Shaping a nanobody to a GFA family protein

How does a binder hold on to an exposed strand bordered by charges? Our target, a GFA family protein from Gammaproteobacteria, offers backbone groups to pair with, acidic and basic side chains, and scattered hydrophobic surface. Water competes for every polar group, so each contact has to repay the cost of displacing it.

The target sequence is: MESQHAQGRCLCGAVRFTLRGALPAIYQCHCSECRKITGSAHNASCIVPTDGFTWVQGEDSVTSYVHDSGYRSHFCSRCGSPAPNLMRNGQYFWVPAGALDDTGGMKVKAHLCVSSRASWEATAADGRQFDDVPPFDELISILGDSR

The starting nanobody is: EVQLLESGGGLVQAGDSLRLSCAASGRTFLIEAVGWFRQAPGKEREFVAAIGQYRTSPYYADSVKGRFTISRDNAKNTVYLQMNSLKPEDTAIYYCAASSIFSARLLRRADAYDYWGQGTQVTVSS

The predicted pose of the binder on its target:
């Protein structure tokens, strides 16, 4: 089944975007930086091709920050919600999975940095498990698997 | 840990063009934004232009819109300020600055920038 569009927004609505094509798969990163940024057990994320991503509004309302480690975060300047960002190679957008309005059919296919997982989290059984961050091409292949 | 080096300043006549360069070195992955500021003798430093590392649109002070263009070359870790139709009031020391934060609400503020170059003089005679 093919989805033509998915819609996403921050909590306050100042930031809005759309995704075209098949719904992306989700990965969860359990590293300590992702836990600090989200205030949660992991960061649930999608990676989509740039030509499938469109800002509807509010790109200028997104604040970005890079930590001394190289970790980058992006959020709505008004409400603090995580927001999408263009990745370094320009070919992909990173999208926070929780920002999407319609998540029917999306599945978690990878768990990254499970060696750093919070002791209070029970990780779902679905998906590949990685102690660290796998090579980017391998992650993209796993997330692109339509099954 | 980030070093910025401006170049391209000089003496020109009103109506001329000049291109400033800001070369970044060191831990350049810490850069989310680059801005240009200027300071004329006896005046406060003012915002000129800024560009985000991963953004589609640059930002300009009203006094330079349509005349100045900021751009970047990521392969060279260099940001440029193309200054066209220069006026005597553009005379100033031009400073390049970089920040680990990009925010449209903060990019015009000098105190939002963590790293600064030494400045390059631009003098526009009538």
């Amino acid at each position: 089944m093919e989805s033509q569009h998915a819609q996403g927004r921050c909590l306050c609505g100042a930031v809005r975007f759309t995704l075209r094509g098949a719904l992306p798969a989700i990965y969860q990163c359990h590293c300590s930086e992702c836990r600090k940024i989200t205030g949660s057990a992991h960061n649930a994320s999608c990676i989509v091709p740039t030509d499938g991503f469109t800002w509807v509004q509010g790109e200028d309302s997104v604040t970005s920050y890079v930590h001394d480690s190289g970790y980058r975060s992006h959020f709505c300047s008004r409400c603090g919600s995580p927001a999408p960002n263009l990745m370094r190679n320009g070919q992909y957008f990173w999208v926070p999975a929780g920002a999407l309005d319609d998540t029917g059919g999306m599945k978690v296919k990878a768990h990254l940095c499970v060696s750093s997982r919070a002791s209070w989290e029970a990780t779902a059984a679905d998906g590949r498990q990685f102690d660290d961050v796998p090579p980017f091409d391998e992650l993209i292949s796993i997330l692109g698997d339509s099954r | 840990e980030v070093q910025l080096l401006e170049s391209g300043g000089g003496l020109v006549q009103a109506g001329d063009s000049l291109r400033l360069s800001c070369a970044a070195s060191g831990r350049t992955f810490l850069i989310e934004a680059v801005g240009w500021f200027r300071q004329a003798p006896g005046k406060e430093r003012e915002f000129v232009a800024a560009i985000g590392q991963y953004r589609t649109s640059p930002y300009y002070a009203d006094s330079v819109k349509g005349r100045f263009t900021i751009s970047r070359d990521n392969a060279k870790n260099t940001v440029y300020l193309q200054m066209n139709s220069l006026k005597p009031e553009d005379t100033a020391i031009y400073y390049c600055a970089a920040s680990s934060i990009f925010s449209a609400r903060l990019l015009r503020r000098a105190d939002a920038y963590d790293y600064w170059g030494q400045g390059t003089q631009v003098t526009v005679s009538s």

Every structure and binding effect described here is a computational prediction, with nothing measured. Residues are numbered sequentially along each chain, without an antibody numbering scheme. Each candidate carries one mutation and is compared with the running best, initially the starting nanobody.

We begin in the binder's CDR1 loop, with asparagine in place of Ile31, which only grazes the target's Val66. The substitution is predicted to reduce affinity sharply. No reliable bound arrangement emerges, and so faint a contact hardly explains that. Perhaps the hydrophobic side chain supports the loop's shape. Isoleucine stays.

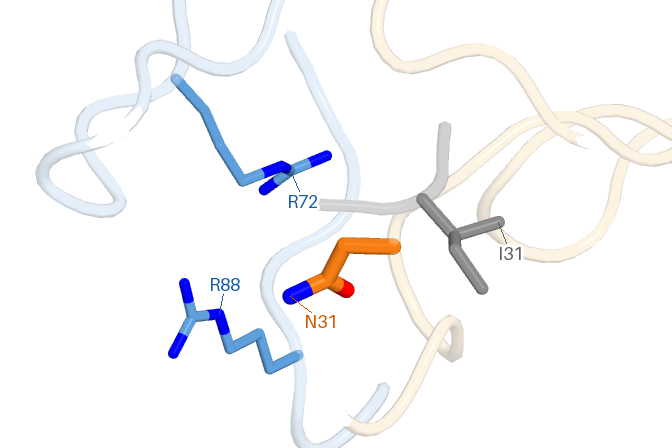
Asparagine (orange) in place of Ile31 (gray), overlaid on the earlier pose, with the target's Arg72 and Arg88 (blue). Here and below, any dashes link polar atoms that lie close in one sampled model; a bond that most other predictions lack is treated as absent in the text.

Next comes threonine in place of Ser100, a CDR3 residue whose backbone hydrogen-bonds to that of the target's Val66. Relative to the running best, this makes a poorer predicted binder. The backbone bond survives, and others appear elsewhere, so the contacts leave the result unexplained. The added methyl group may suit the local backbone less well. We keep serine.

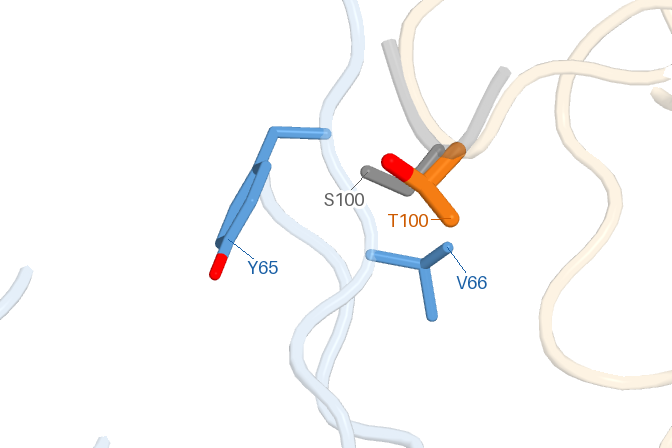
Threonine in place of Ser100, with the target's Tyr65 and Val66.

Now consider lysine in place of Glu32. This CDR1 glutamate forms a salt bridge with the target's Arg72, hydrogen-bonds to Ser64 and rests against Tyr65 and Val66. If the binder takes on lysine, its engagement will likely be severely impaired. The complex cannot be placed with confidence. A plausible cause is the loss of the negative partner for Arg72, compounded by setting two positive charges together. Glutamate remains.

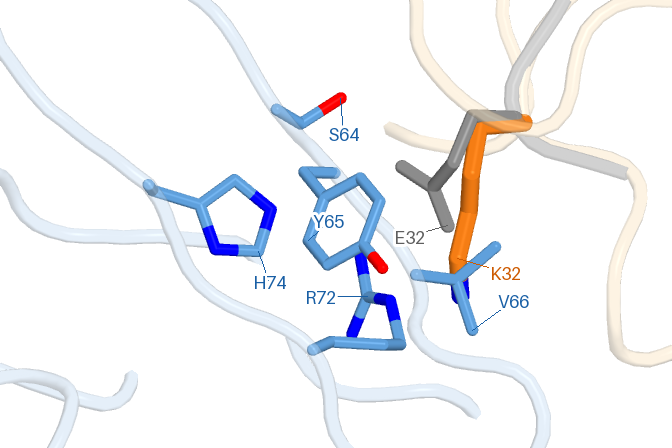
Lysine in place of Glu32, overlaid on the earlier pose, with the target's Ser64, Tyr65, Val66 and Arg72.

Here we examine threonine in place of Phe102, in CDR3, which pairs backbone to backbone with the target's Ser64. Predicted binding is greatly diminished, and again there is no dependable pose. Threonine has the same backbone groups to offer, which suggests that the large ring matters, perhaps by holding the loop in position. The mutation is dropped.

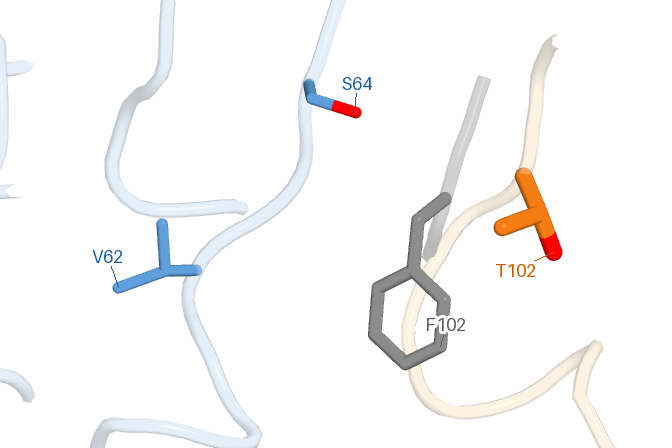
Threonine in place of Phe102, with the target's Val62 and Ser64.

In CDR2, we take serine in place of Arg55, which hydrogen-bonds to the target's Ser64 and to the backbone of Val62. This is a loss for computed binding. Serine merely brushes the target's Glu59 and makes neither bond, presumably because it lacks arginine's reach and multiple hydrogen-bond donors. Arginine is retained.

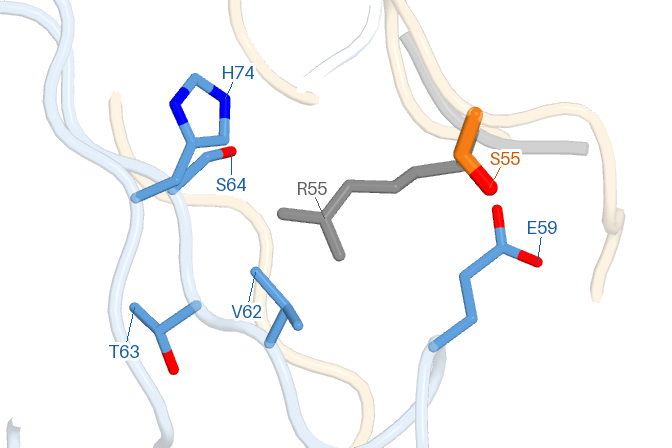
Serine in place of Arg55, with the target's Glu59, Val62 and Ser64.

Further along CDR2 we have histidine in place of Tyr59, which lies against the target's Asp60 and hydrogen-bonds to it. The substitution enhances predicted affinity. Yet histidine scarcely reaches Asp60, and the binder's Glu32 loses its hydrogen bond to Ser64. A smaller polar ring may sit more comfortably beside the acid, but the contacts do not account for the gain. This candidate becomes the running best.

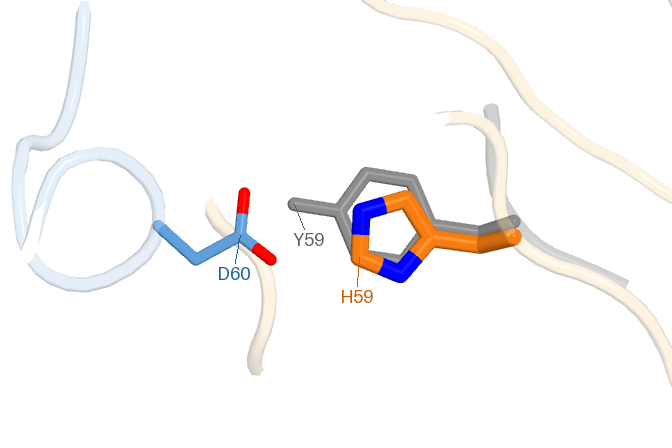
Histidine in place of Tyr59, with the target's Asp60.

We return to CDR1 for tyrosine in place of Glu32, which now touches the target's Ser64, Tyr65 and Val66 and still pairs with Arg72. Relative to the running best, the modelled binder is far poorer, with no credible pose. Lysine and tyrosine both remove the negative charge and add size, so a compact acidic partner for Arg72 seems to be what this position needs. We keep glutamate.

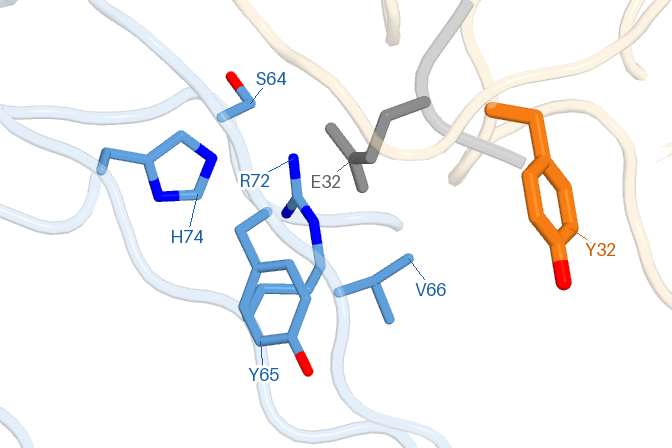
Tyrosine in place of Glu32, overlaid on the earlier pose, with the target's Ser64, Tyr65, Val66 and Arg72.

The next candidate has tryptophan in place of Phe102, the backbone partner of the target's Ser64. If the binder takes on tryptophan, its engagement will likely be enhanced. The backbone pairing persists, and the residue now also lies against the target's Asp60 and Val62. The broader ring probably covers surface that phenylalanine cannot, which fits the result with the much smaller threonine. Tryptophan joins His59 in the running best.

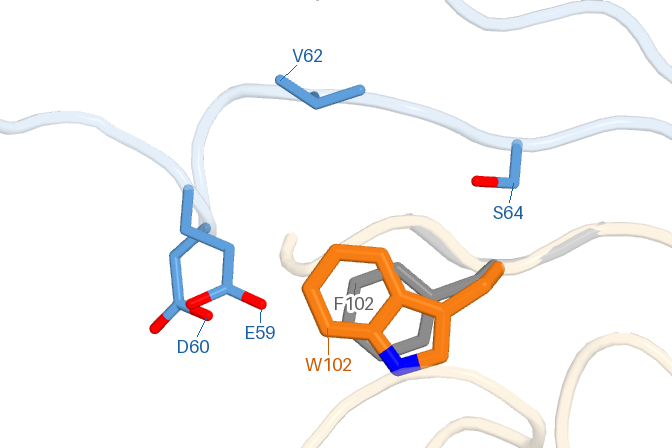
Tryptophan in place of Phe102, with the target's Asp60, Val62 and Ser64.

Here we look at tyrosine in place of Phe29, a CDR1 residue that rests on the target's Gly70 and hydrogen-bonds through its backbone to Arg88. Binding is predicted to be diminished. Tyrosine keeps the Gly70 contact and bonds to the backbone of Asp68, while its own backbone switches from Arg88 to Arg72. The new bond may not repay the cost of stripping water from the hydroxyl. Phenylalanine stays.

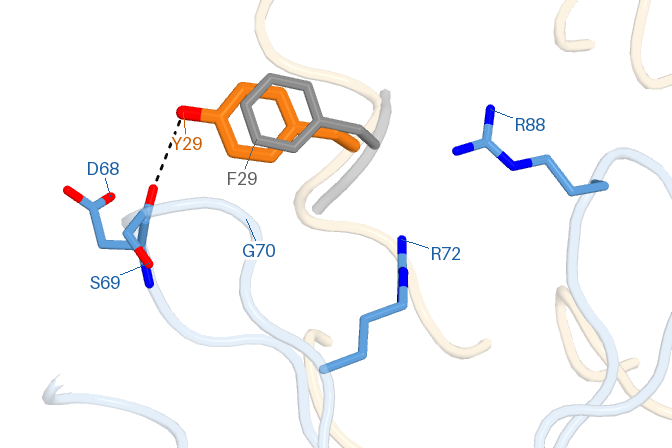
Tyrosine in place of Phe29, with the target's Asp68, Gly70, Arg72 and Arg88.

Back in CDR2, we try arginine in place of Ser57, which has only glancing contact with the target's Asp60. This is a loss for predicted binding. Arginine does form a salt bridge with Asp60, while the binder's Phe29 trades Arg88 for Arg72 and its Tyr54 gains a hydrogen bond to Arg72. The salt bridge may be worth less than the cost of accommodating a long, flexible side chain. Serine is kept.

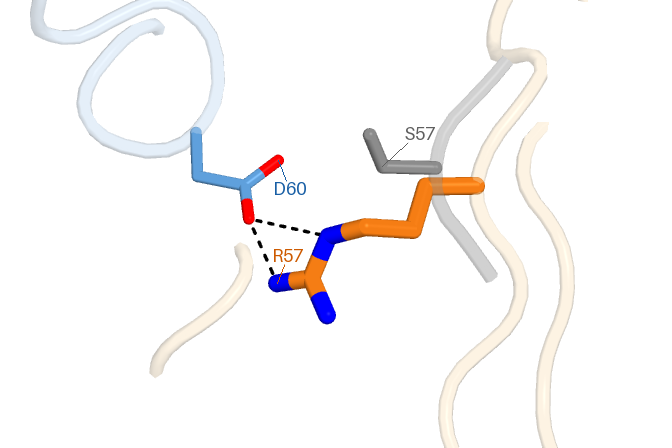
Arginine in place of Ser57, with the target's Asp60.

Now take isoleucine in place of Arg27, in CDR1. The arginine holds the target's Asp68 through both a salt bridge and a hydrogen bond to its backbone. The substitution greatly reduces computed affinity. Isoleucine finds no lasting contact, and the binder's Phe29 loses its bond to Arg88. A hydrocarbon side chain offers neither charge nor donors, so this loop probably loses an anchor. Arginine remains.

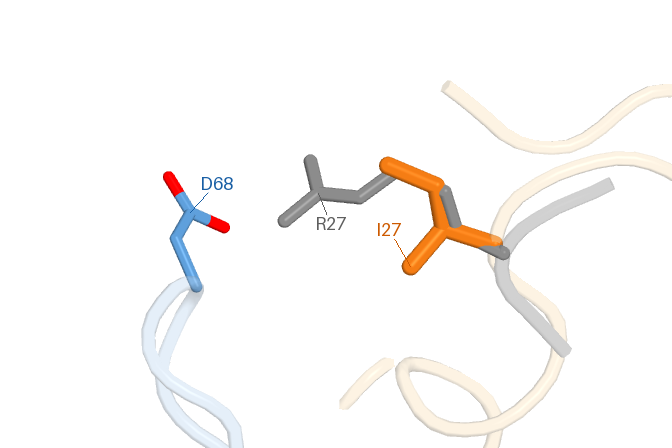
Isoleucine in place of Arg27, with the target's Asp68.

In CDR3 we turn to threonine in place of Ile101, which lightly touches the target's Thr63, Ser64 and Tyr65. Relative to the running best, this is expected to be a much poorer binder. Threonine just skims Ser64. Elsewhere, the binder's Phe29 swaps Arg88 for Arg72, and its Glu32 and Tyr54 gain hydrogen bonds. Losing touch with Tyr65 may matter in this setting, though such light contacts do not explain so large an effect. We keep isoleucine.

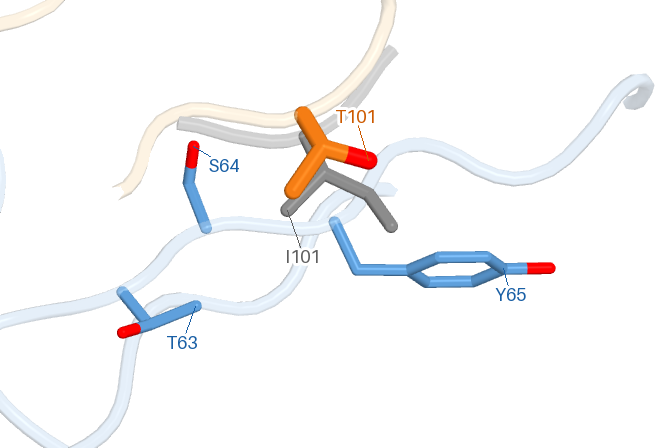
Threonine in place of Ile101, with the target's Thr63, Ser64 and Tyr65.

Then comes threonine in place of Tyr54, whose ring in CDR2 lies against the target's Arg72 and Arg88. If the binder takes on this mutation, its engagement will likely be enhanced. Threonine still touches Arg72 and now pairs backbone to backbone with the target's Leu86. The backbones of the binder's Phe29 and Ile31 bond to Arg72, and its Arg55 settles against Glu59, while Phe29 releases Arg88 and Glu32 leaves Val66. Removing the bulky ring appears to let the loops seat more closely. Thr54 is carried forward with His59 and Trp102.

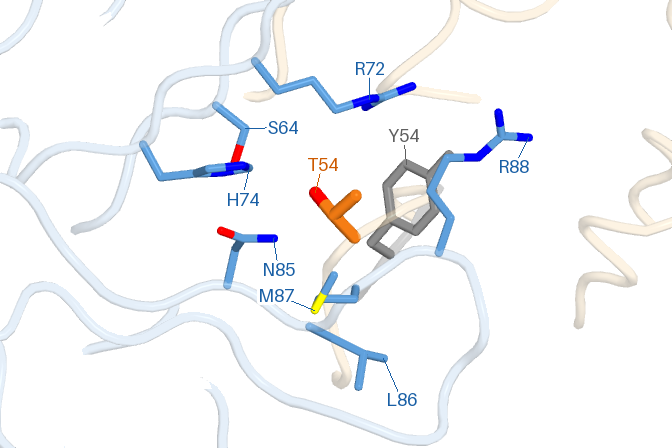
Threonine in place of Tyr54, with the target's Arg72, Leu86 and Arg88.

Here we revisit arginine in place of Ser57, now that the serine hydrogen-bonds to the target's Glu59. Modelled binding is greatly diminished. The salt bridge with Asp60 forms again, and the binder's Glu32 gains contact with Tyr65 and Val66. But its Thr54 loses both Arg72 and Leu86, and its Ile31 loses Arg72. In both settings arginine seems to disturb its neighbours, and here it undoes the closer fit. Serine stays.

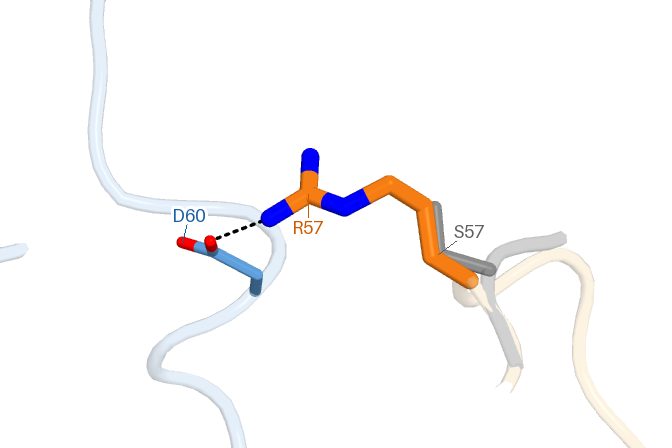
Arginine in place of Ser57, with the earlier binder overlaid on the new pose, beside the target's Asp60.

Next door in CDR2 is serine in place of Thr56. The threonine bonds to the target's Glu59 through both backbone and side chain, and nestles against Leu86 and Phe93. The mutation is a loss for predicted binding. Serine keeps the side-chain bond but neither the backbone bond nor the hydrophobic contacts, and the binder's Ile31, Glu32 and Thr54 shift as in the previous candidate. Threonine's methyl group probably helps hold the loop down, and we retain it.

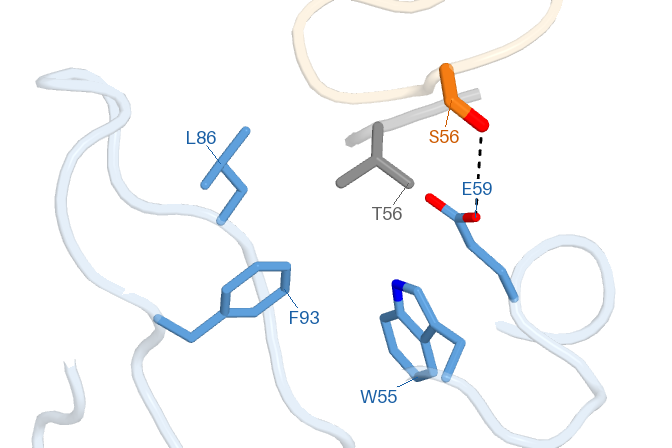
Serine in place of Thr56, with the target's Glu59, Leu86 and Phe93.

We also revisit threonine in place of Ile101, which now rests against the target's Tyr65. The substitution is roughly neutral with respect to predicted affinity. Threonine preserves that contact, although the binder's Arg27 loses its salt bridge with Asp68. The two settings for this mutation differ only at binder position 54, so the fit that comes with Thr54 may make a smaller side chain tolerable here. The running best keeps isoleucine.

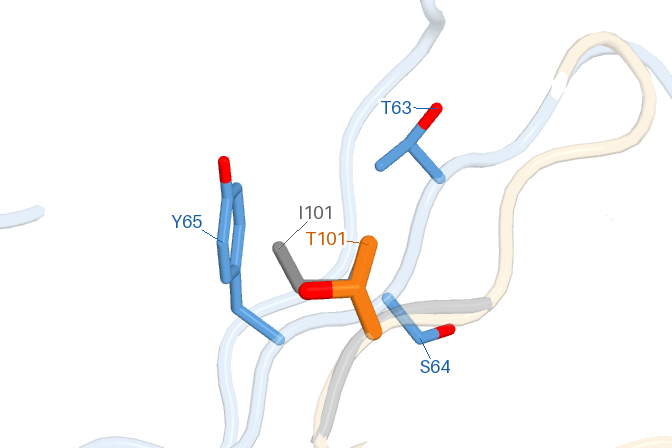
Threonine in place of Ile101, beside the target's Thr63, Ser64 and Tyr65.

The best design overall therefore carries Thr54, His59 and Trp102. It is predicted to bind far better than the start, with a confidently modelled interface in which His59 now hydrogen-bonds to the target's Asp60.

Its sequence is: EVQLLESGGGLVQAGDSLRLSCAASGRTFLIEAVGWFRQAPGKEREFVAAIGQTRTSPHYADSVKGRFTISRDNAKNTVYLQMNSLKPEDTAIYYCAASSIWSARLLRRADAYDYWGQGTQVTVSS

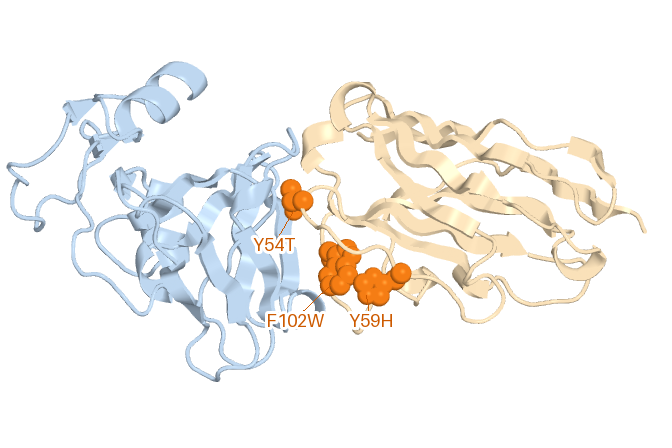
The final complex, with the target in pale blue, the binder in pale orange and the side chains that differ from the start as orange spheres.

So what does this target want? The predictions favor charged anchors in the binder's CDR1, Arg27 for the target's Asp68 and Glu32 for its Arg72, with hydrophobic Phe29 and Ile31 between them. In CDR3 they favor Ser100 and a broad aromatic ring at 102, their backbones paired with the target's Val66 and Ser64. Isoleucine is the safer choice at 101, facing the target's Tyr65.

In CDR2 they favor a compact residue at 54 that permits backbone pairing with the target's Leu86, and the long reach of Arg55 toward its strand. The binder's Thr56 supplies a hydroxyl for Glu59 and a methyl for Leu86 and Phe93, while Ser57 and His59 offer modest polar partners to the target's two acids.

The predictions argue against removing either charged anchor, shrinking binder residues 55, 56 or 102, adding polarity at 29 or 31, branching at 100, or placing arginine at 57. On this surface, a new salt bridge or hydrogen bond is not enough to improve predicted binding unless the surrounding loops also fit.